Designing a small helical binder for the archaeal protein ACR

The chemical problem here is covering a surface rich in aromatic rings, mostly carried on loops, with a binder whose side chains project from fairly rigid helices. Burying such rings is generally favorable, but only if the shapes match and no polar group is stranded without a partner.

The target, ACR: MIRNKTSKKVLARNLKHCHSAWAKGLGCMFTFSMKHALIFHFKKQAYADLHMFFVFHPIDVLWLDGKKRVVDLEKKLLPFTYRSARCKSKFVLEFEPGTIQKTRTKLGDLIYFANNA

The starting binder, 65 residues with three helices: MEHLSRRSLRVIDEAVDEFFARMQEARNGGPDGRPVFDEAMDALKERLPPSDFDALMELAEEAAR

The two are predicted to dock like this:
């Protein structure tokens, strides 16, 4: 379960942790819908660019710092696009489209999720 | 997608394989992945028949609505 602790809303009930470079490269490729949220873990803060190469649905994205605060967000990132990171982050979370709007998630919000993979 | 020729499917498979390999190099402390992505898109457009590339982009646009 992933929660926005600031807005007191559930962002996703099902999630998959992605730690390896190949899992991060794969992302949502060859999918037509989100089955679960994705959490990408980085060992140290980094500029985490996203690609939508062969992703056949939009997604909502949160970039989090090491304290799990939202430092950047993107509503409805489109298929076959590339999104450069604007700031360093330690986690990147990917959700079905509309999640950010429904939960009223904003920059600076505090996110909760278990660190277990 | 089910109407793509065997040749077009091979082109896609090769582009995806090359993209994945090069993107992994970028993530392992290499440079920005944007040139890798741009080259992958260019390769699809250049190597696919125009009608197949347009069909792929139309599928993506429809999925985004």
């Amino acid at each position: 379960m992933i929660r926005n602790k600031t807005s007191k809303k559930v962002l996703a009930r099902n999630l998959k942790h992605c730690h390896s470079a190949w899992a991060k490269g794969l992302g949502c490729m060859f999918t037509f819908s989100m089955k679960h949220a994705l959490i990408f873990h980085f060992k140290k803060q980094a500029y985490a660019d996203l690609h939508m190469f062969f992703v056949f649905h939009p997604i909502d994205v949160l970039w989090l710092d090491g304290k799990k605060r939202v430092v950047d967000l993107e509503k409805k990132l489109l298929p076959f696009t590339y999104r450069s990171a604007r700031c360093k982050s330690k986690f990147v979370l990917e959700f079905e489209p509309g999640t950010i709007q429904k939960t009223r998630t904003k920059l600076g919000d505090l996110i909760y999720f278990a660190n277990n993979a | 997608m089910e109407h793509l020729s065997r040749r077009s499917l091979r082109v896609i498979d090769e582009a995806v394989d090359e993209f994945f390999a090069r993107m992994q190099e970028a993530r392992n402390g290499g440079p920005d992945g944007r040139p890798v992505f741009d080259e992958a898109m260019d390769a699809l457009k250049e190597r696919l028949p125009p009608s197949d590339f347009d069909a792929l982009m139309e599928l993506a646009e429809e999925a985004a609505r």

Every structure and effect below comes from comparing computed models, with nothing measured. All mutations are in the binder, and each mutant is made from and compared with the best design so far, which I call the reference.

1. Val16 to Tyr yields a binder predicted to grip the target far less firmly than the reference. Val16, in helix 1, lies against the target's Phe30 and Phe54. Tyr keeps Phe30 and reaches Met29 but gives up Phe54, while the binder's Ala63 loses target Phe56. The ring is probably too large for this spot and disturbs how the binder sits.

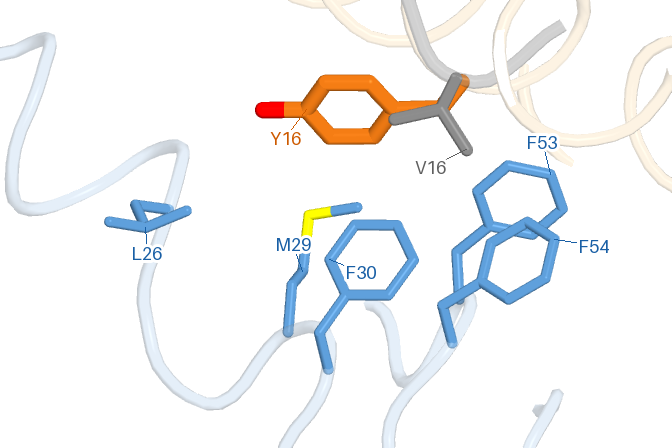
Val16 to Tyr near the target's Met29, Phe30 and Phe54, with the old side chain gray, the new one orange and target residues blue. Each close-up shows one of several predicted models, with close polar atoms joined by dashes; the discussion ignores those that don't recur across predictions.

2. The mutant combining Gln24 to Met, Leu56 to Phe and Met57 to Glu is expected to bind much less tightly. Met24 rests on the target's Ala21 and Trp22, but cannot make the backbone hydrogen bonds that Gln did. In helix 3, the new Phe keeps Leu's partners, target Phe54, Phe56 and Phe80, whereas Glu57 drops Met's contact with Phe80. Lost hydrogen bonds, added bulk or lost packing could each be responsible.

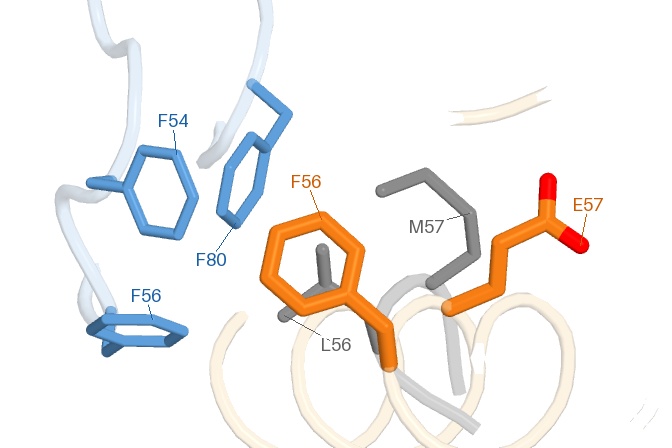
Leu56 to Phe and Met57 to Glu beside the target's Phe54, Phe56 and Phe80.

3. With Asp32 to Gln, predicted affinity holds steady. This loop Asp sits close to the target's Asp49, and the neutral Gln makes no lasting contact. Removing a like-charge pair sounds useful, but water may already screen the repulsion. Asp32 stays.

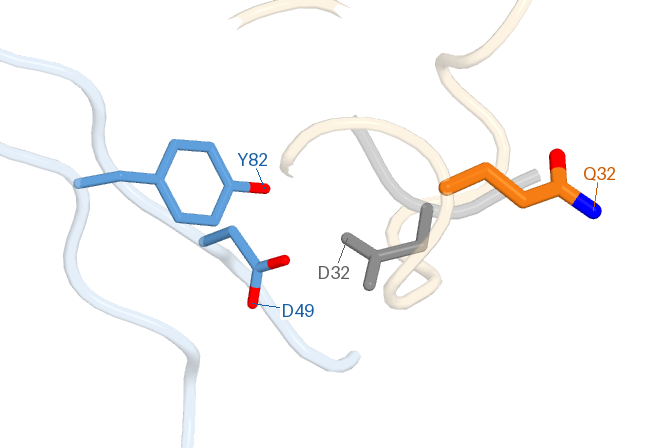
Asp32 to Gln near the target's Asp49 and Tyr82.

4. Next is Ala63 to Gly: probably tighter than the reference in the model. Ala63, near the end of helix 3, leans on target Phe56; Gly only grazes Phe56, His57 and Pro58. Elsewhere, the binder's Phe20 picks up target Met29. Gly usually costs helix stability, so my guess is that losing the methyl lets the binder settle more comfortably. This becomes the reference.

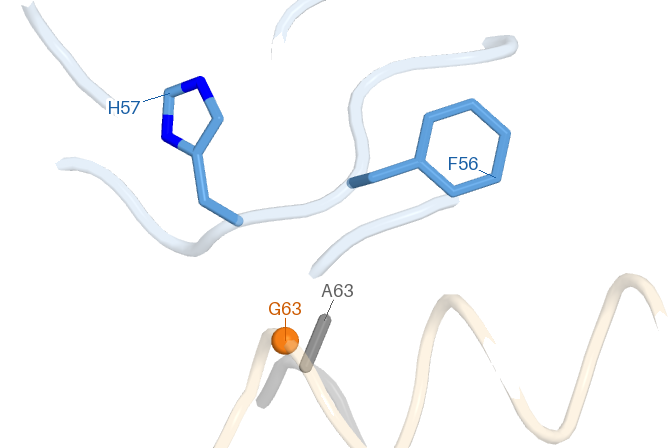
Ala63 to Gly beside the target's Phe56 and His57.

5. Taken on its own, Phe20 to Leu appears to favor binding in the prediction. The helix 1 Phe lies on the target's Gly25, Leu26 and Met29, while Leu lies on Trp22 and Met29. A smaller, still hydrophobic side chain may fit better against this helical part of the target than a rigid ring does. Leu20 joins Gly63 in the reference.

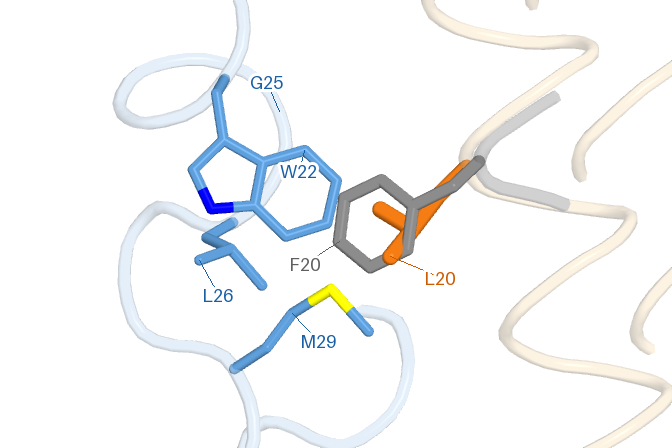
Phe20 to Leu among the target's Trp22, Gly25, Leu26 and Met29.

6. His3 to Gly seems to leave computed affinity intact. Neither residue makes a stable target contact from this N-terminal loop, so there is little to gain or lose. The reference keeps His3.

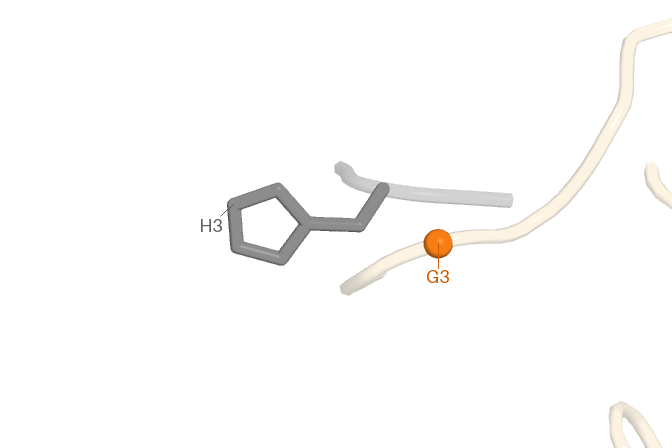
His3 to Gly, with no target residue near enough to draw.

7. Ala60 to Asp gives a binder modelled to hold the target far more weakly. Both residues sit in helix 3 against the target's Pro79 and Phe80, so the partners are unchanged. The likely trouble is chemical: a carboxylate must shed water to lie there, and neither nonpolar side chain offers a hydrogen bond in return.

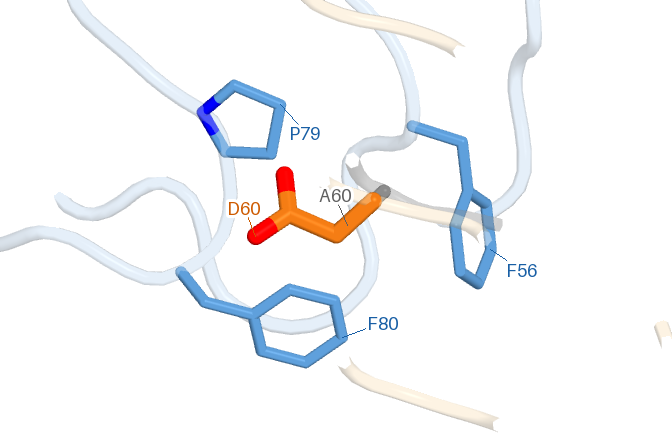
Ala60 to Asp against the target's Phe56, Pro79 and Phe80.

8. Taken alone, the Leu44 to Tyr mutant may well bind less tightly, going by the prediction. Leu44, in helix 2, covers the target's Phe53 and Phe54, and Tyr adds Phe80. The binder's Ile12, Val16 and Leu20 also gain contacts, but its Leu56 loses target Phe54. Extra contacts need not mean a better fit; perhaps the larger residue crowds its neighbors.

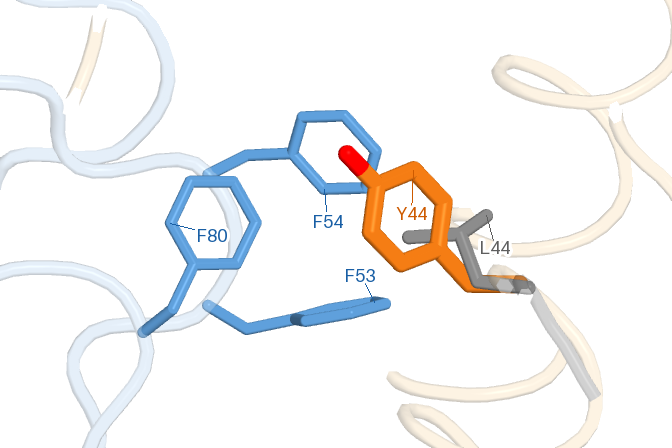
Leu44 to Tyr among the target's Phe53, Phe54 and Phe80.

9. When Ile12 to Leu, Phe37 to Arg and Ala60 to Thr are made together, predicted affinity falls sharply, and the model cannot place the binder reliably. In the reference, Ile12 touches target Phe54 and Ala60 touches Pro79 and Phe80. Phe37, in helix 2, nestles among the target's His51, Phe53, Phe80, Thr81 and Tyr82. Putting a charge there is my main suspect, though nothing isolates it.

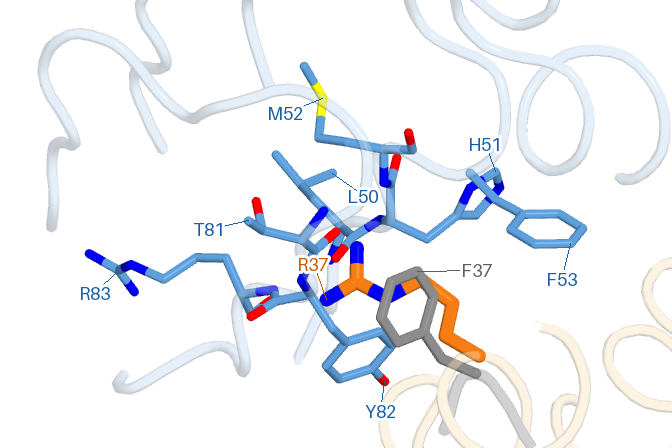
Phe37 to Arg, laid onto the earlier design's pose, near the target's His51, Phe53, Thr81 and Tyr82.

10. Now Ala15 to His, Phe19 to Lys and Ala60 to Thr: probably far looser, with no trustworthy complex predicted. Ala15 only brushes target Phe53, but Phe19 stacks against His51 and Phe53, and Lys would replace that ring with a flexible, charged chain. Thr60 is shared with the previous mutant, so its branching beside target Pro79 and Phe80 could contribute to both results.

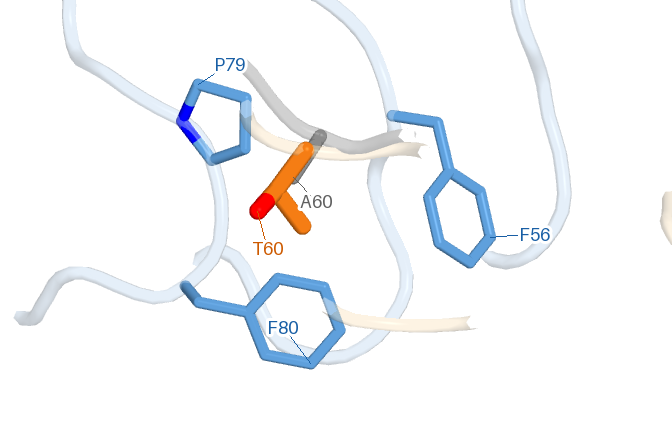
Ala60 to Thr beside the target's Phe56, Pro79 and Phe80.

11. By itself, Phe19 to Trp appears to disfavor binding in the model. Trp keeps the target's His51 and Phe53, while the binder's Val16 gains target Met29 and its Met23 gains Gly25 and His51. These contacts do not explain the decline, although the wider indole may fit less well than a phenyl ring.

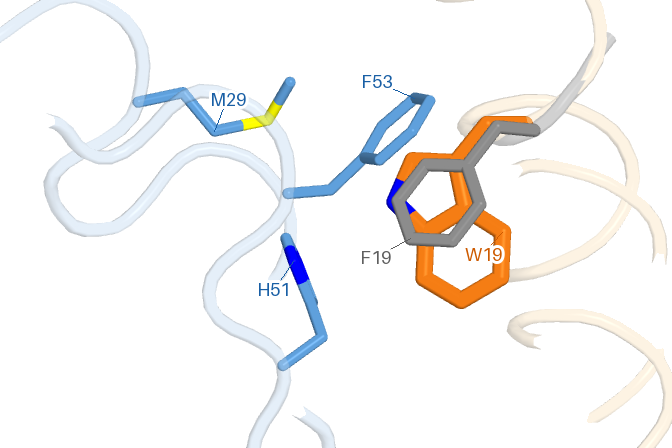
Phe19 to Trp near the target's Met29, His51 and Phe53.

12. Ile12 to Val seems to leave predicted affinity where it was. Both branched side chains reach target Phe54 from helix 1, so the extra carbon looks dispensable. The binder's Leu20 loses target Trp22 at no evident cost. Ile12 is retained.

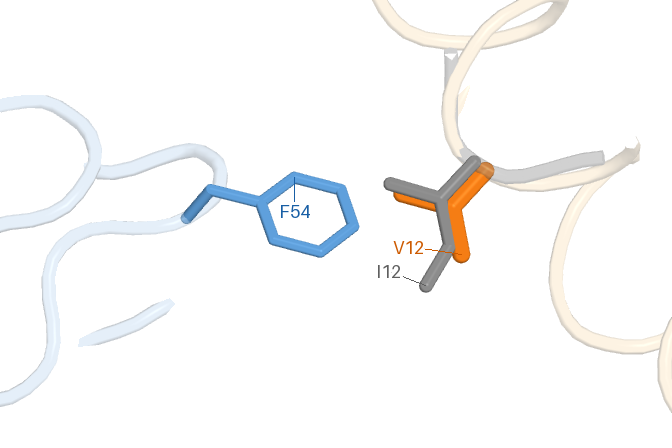
Ile12 to Val beside the target's Phe54.

13. Val16 to Ala, Leu56 to Val and Glu62 to Arg yield a binder predicted to grip more firmly. Ala16 still meets the target's Phe30 and Phe54. Val56 keeps target Phe56 and trades Phe54 for Phe80, while position 62 has no steady contact before or after. The binder's Ile12 gains target Phe30, and its Leu20 swaps Trp22 for Gly25. Smaller side chains may allow a closer approach, but the credit cannot be divided. All three mutations enter the reference.

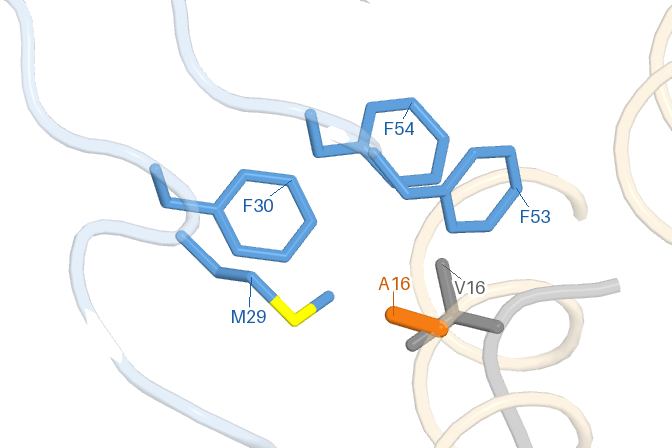
Val16 to Ala near the target's Met29, Phe30, Phe53 and Phe54.

14. The Asp42 to Ala mutant may well bind as tightly as the reference, according to the model. Although it lies in helix 2, position 42 has no persistent target contact with either residue, which presumably makes its charge unimportant. Asp42 stays.

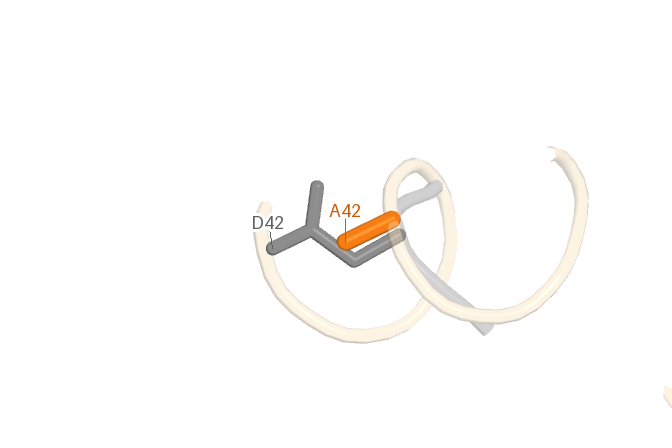
Asp42 to Ala, with no target residue close enough to show.

15. With Leu20 to Val, Leu44 to Met and Leu59 to Val, computed affinity falls. Val20 keeps the target's Leu26 and Met29 but loses Gly25, Met44 adds Phe80 to Phe53 and Phe54, and Val59 retains Phe32 and Phe56. The binder's Gln24 gains target Trp22 and its Arg27 hydrogen-bonds to the Asp49 backbone, yet its Ala16 loses Phe54. Val's shorter reach and poorer helix propensity are plausible causes, but Met44 cannot be cleared.

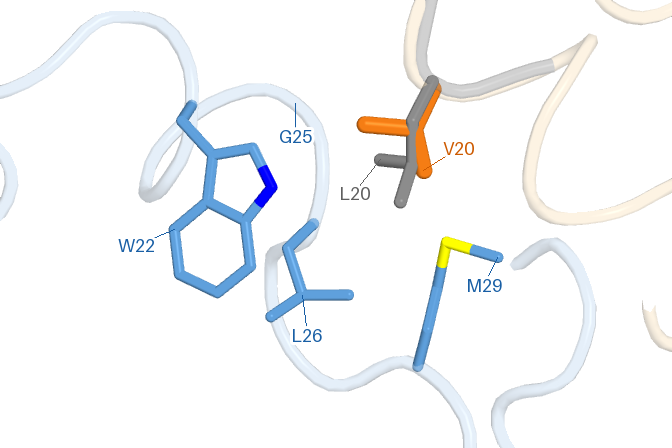
Leu20 to Val among the target's Trp22, Gly25, Leu26 and Met29.

16. Then Met1 to Leu, Asp17 to Phe and Gly30 to Arg: probably indistinguishable from the reference in predicted binding. Leu takes over Met's contact with target Phe56, a like-for-like hydrophobic exchange. Positions 17 and 30, in helix 1 and a loop, engage the target neither before nor after. None is carried forward.

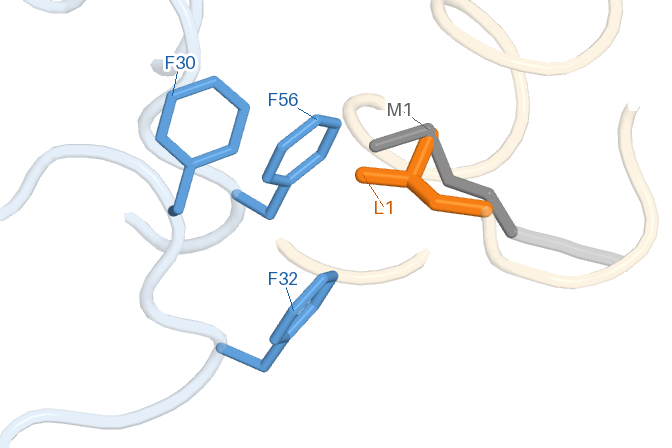
Met1 to Leu near the target's Phe30, Phe32 and Phe56.

17. Taken together, Arg34 to Phe, Met41 to Trp and Ala60 to Phe appear to disfavor binding strongly, and the predicted placement is unreliable. In the reference, Arg34 lies on target Tyr82, bonds to it through the backbone and hydrogen-bonds to Ser84, which a Phe side chain cannot do. Met41 covers the target's Phe53 and Phe80, and Ala60 meets Phe56, Pro79 and Phe80. Large rings may simply overfill those spaces.

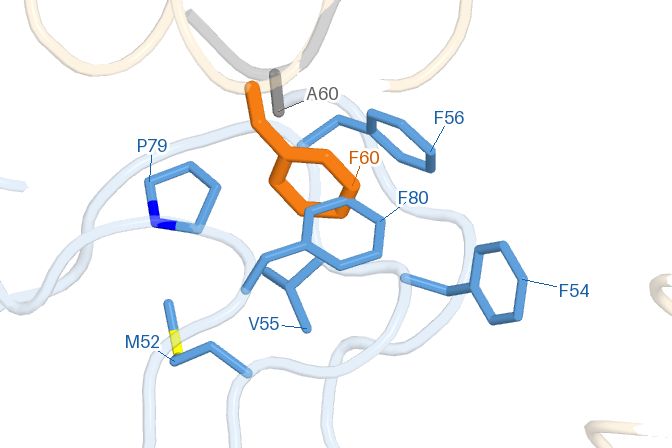
Ala60 to Phe, laid onto the earlier design's pose, among the target's Phe54, Phe56, Pro79 and Phe80.

18. Ile12 to Tyr, Phe19 to Pro and Met57 to Arg seem to diminish predicted affinity greatly, leaving no dependable bound model. The original residues all cover target rings: Ile12 on Phe30 and Phe54, Phe19 on His51 and Phe53, and Met57 on Phe80. Pro could also kink helix 1, while Tyr adds bulk and Arg adds charge, so several causes are possible.

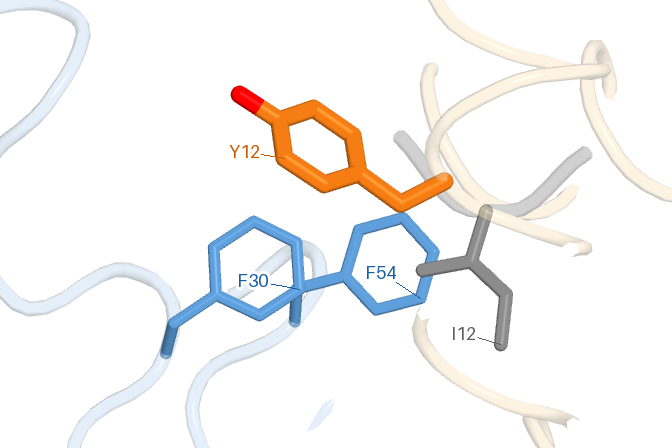
Ile12 to Tyr, laid onto the earlier design's pose, beside the target's Phe30 and Phe54.

19. Ala16 to Phe, Leu20 to Phe and Asp32 to Gly yield a binder expected to grip far less firmly. Like Tyr earlier, Phe16 reaches the target's Met29 and Phe30 but loses Phe54. Phe20 keeps target Gly25 and trades Leu26 and Met29 for Trp22, and the binder's Leu44 loses target Phe53. Gly32 removes the like charge near target Asp49. The earlier single mutants point toward the two rings, though Gly32 is untested alone.

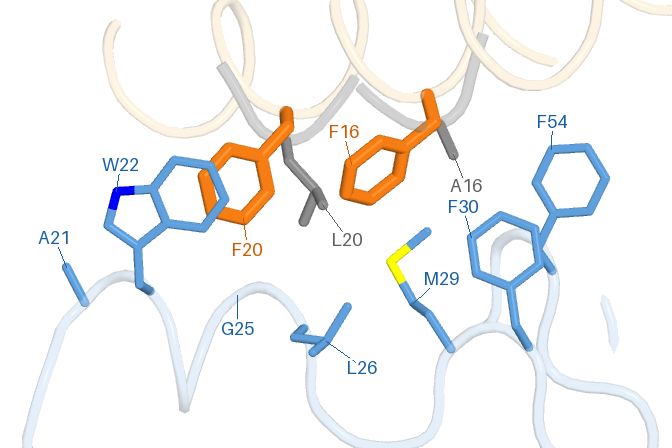
Ala16 to Phe and Leu20 to Phe near the target's Trp22, Gly25, Met29, Phe30 and Phe54.

The best design overall is mutant 13, carrying Val16 to Ala, Phe20 to Leu, Leu56 to Val, Glu62 to Arg and Ala63 to Gly. It is predicted to bind far better than the start, with a confidently modelled interface.

Its sequence: MEHLSRRSLRVIDEAADEFLARMQEARNGGPDGRPVFDEAMDALKERLPPSDFDAVMELAERGAR

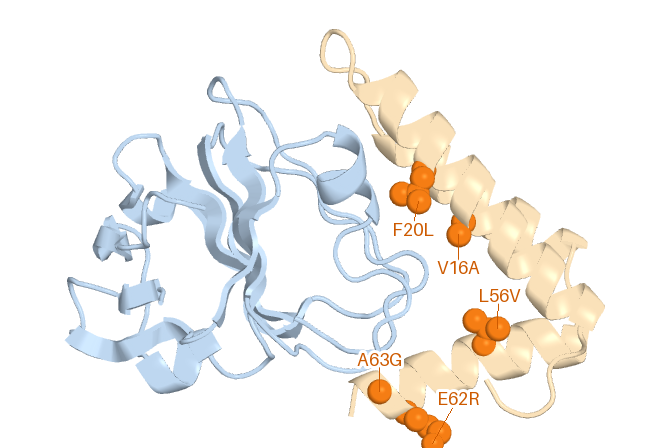
The final complex, with the target pale blue, the binder pale orange and side chains that differ from the start as orange spheres.

So what does ACR want? The predictions favor a compact hydrophobic face over the target's Phe30, Phe53, Phe54, Phe56 and Phe80. In helix 1 of the binder, that means Ile or Val at 12, a small residue at 16, Phe at 19 and Leu at 20. Helix 2 supplies Phe37, Met41 and Leu44 for packing, plus Arg34 for hydrogen bonds to target Tyr82 and Ser84; of these, only Leu44 is tested alone. Helix 3 does best with Val56, Met57, Leu59, Ala60 and Gly63, although the evidence for the first three comes from combined mutations.

The predictions argue against larger rings at binder positions 16, 19, 20 and 44, against a charge at 60, and more tentatively against charges at 19, 37 and 57. Changes away from the interface, or neutralizing the binder's Asp32, make little computed difference. The target already brings plenty of bulk, and the models favor side chains that leave room for it.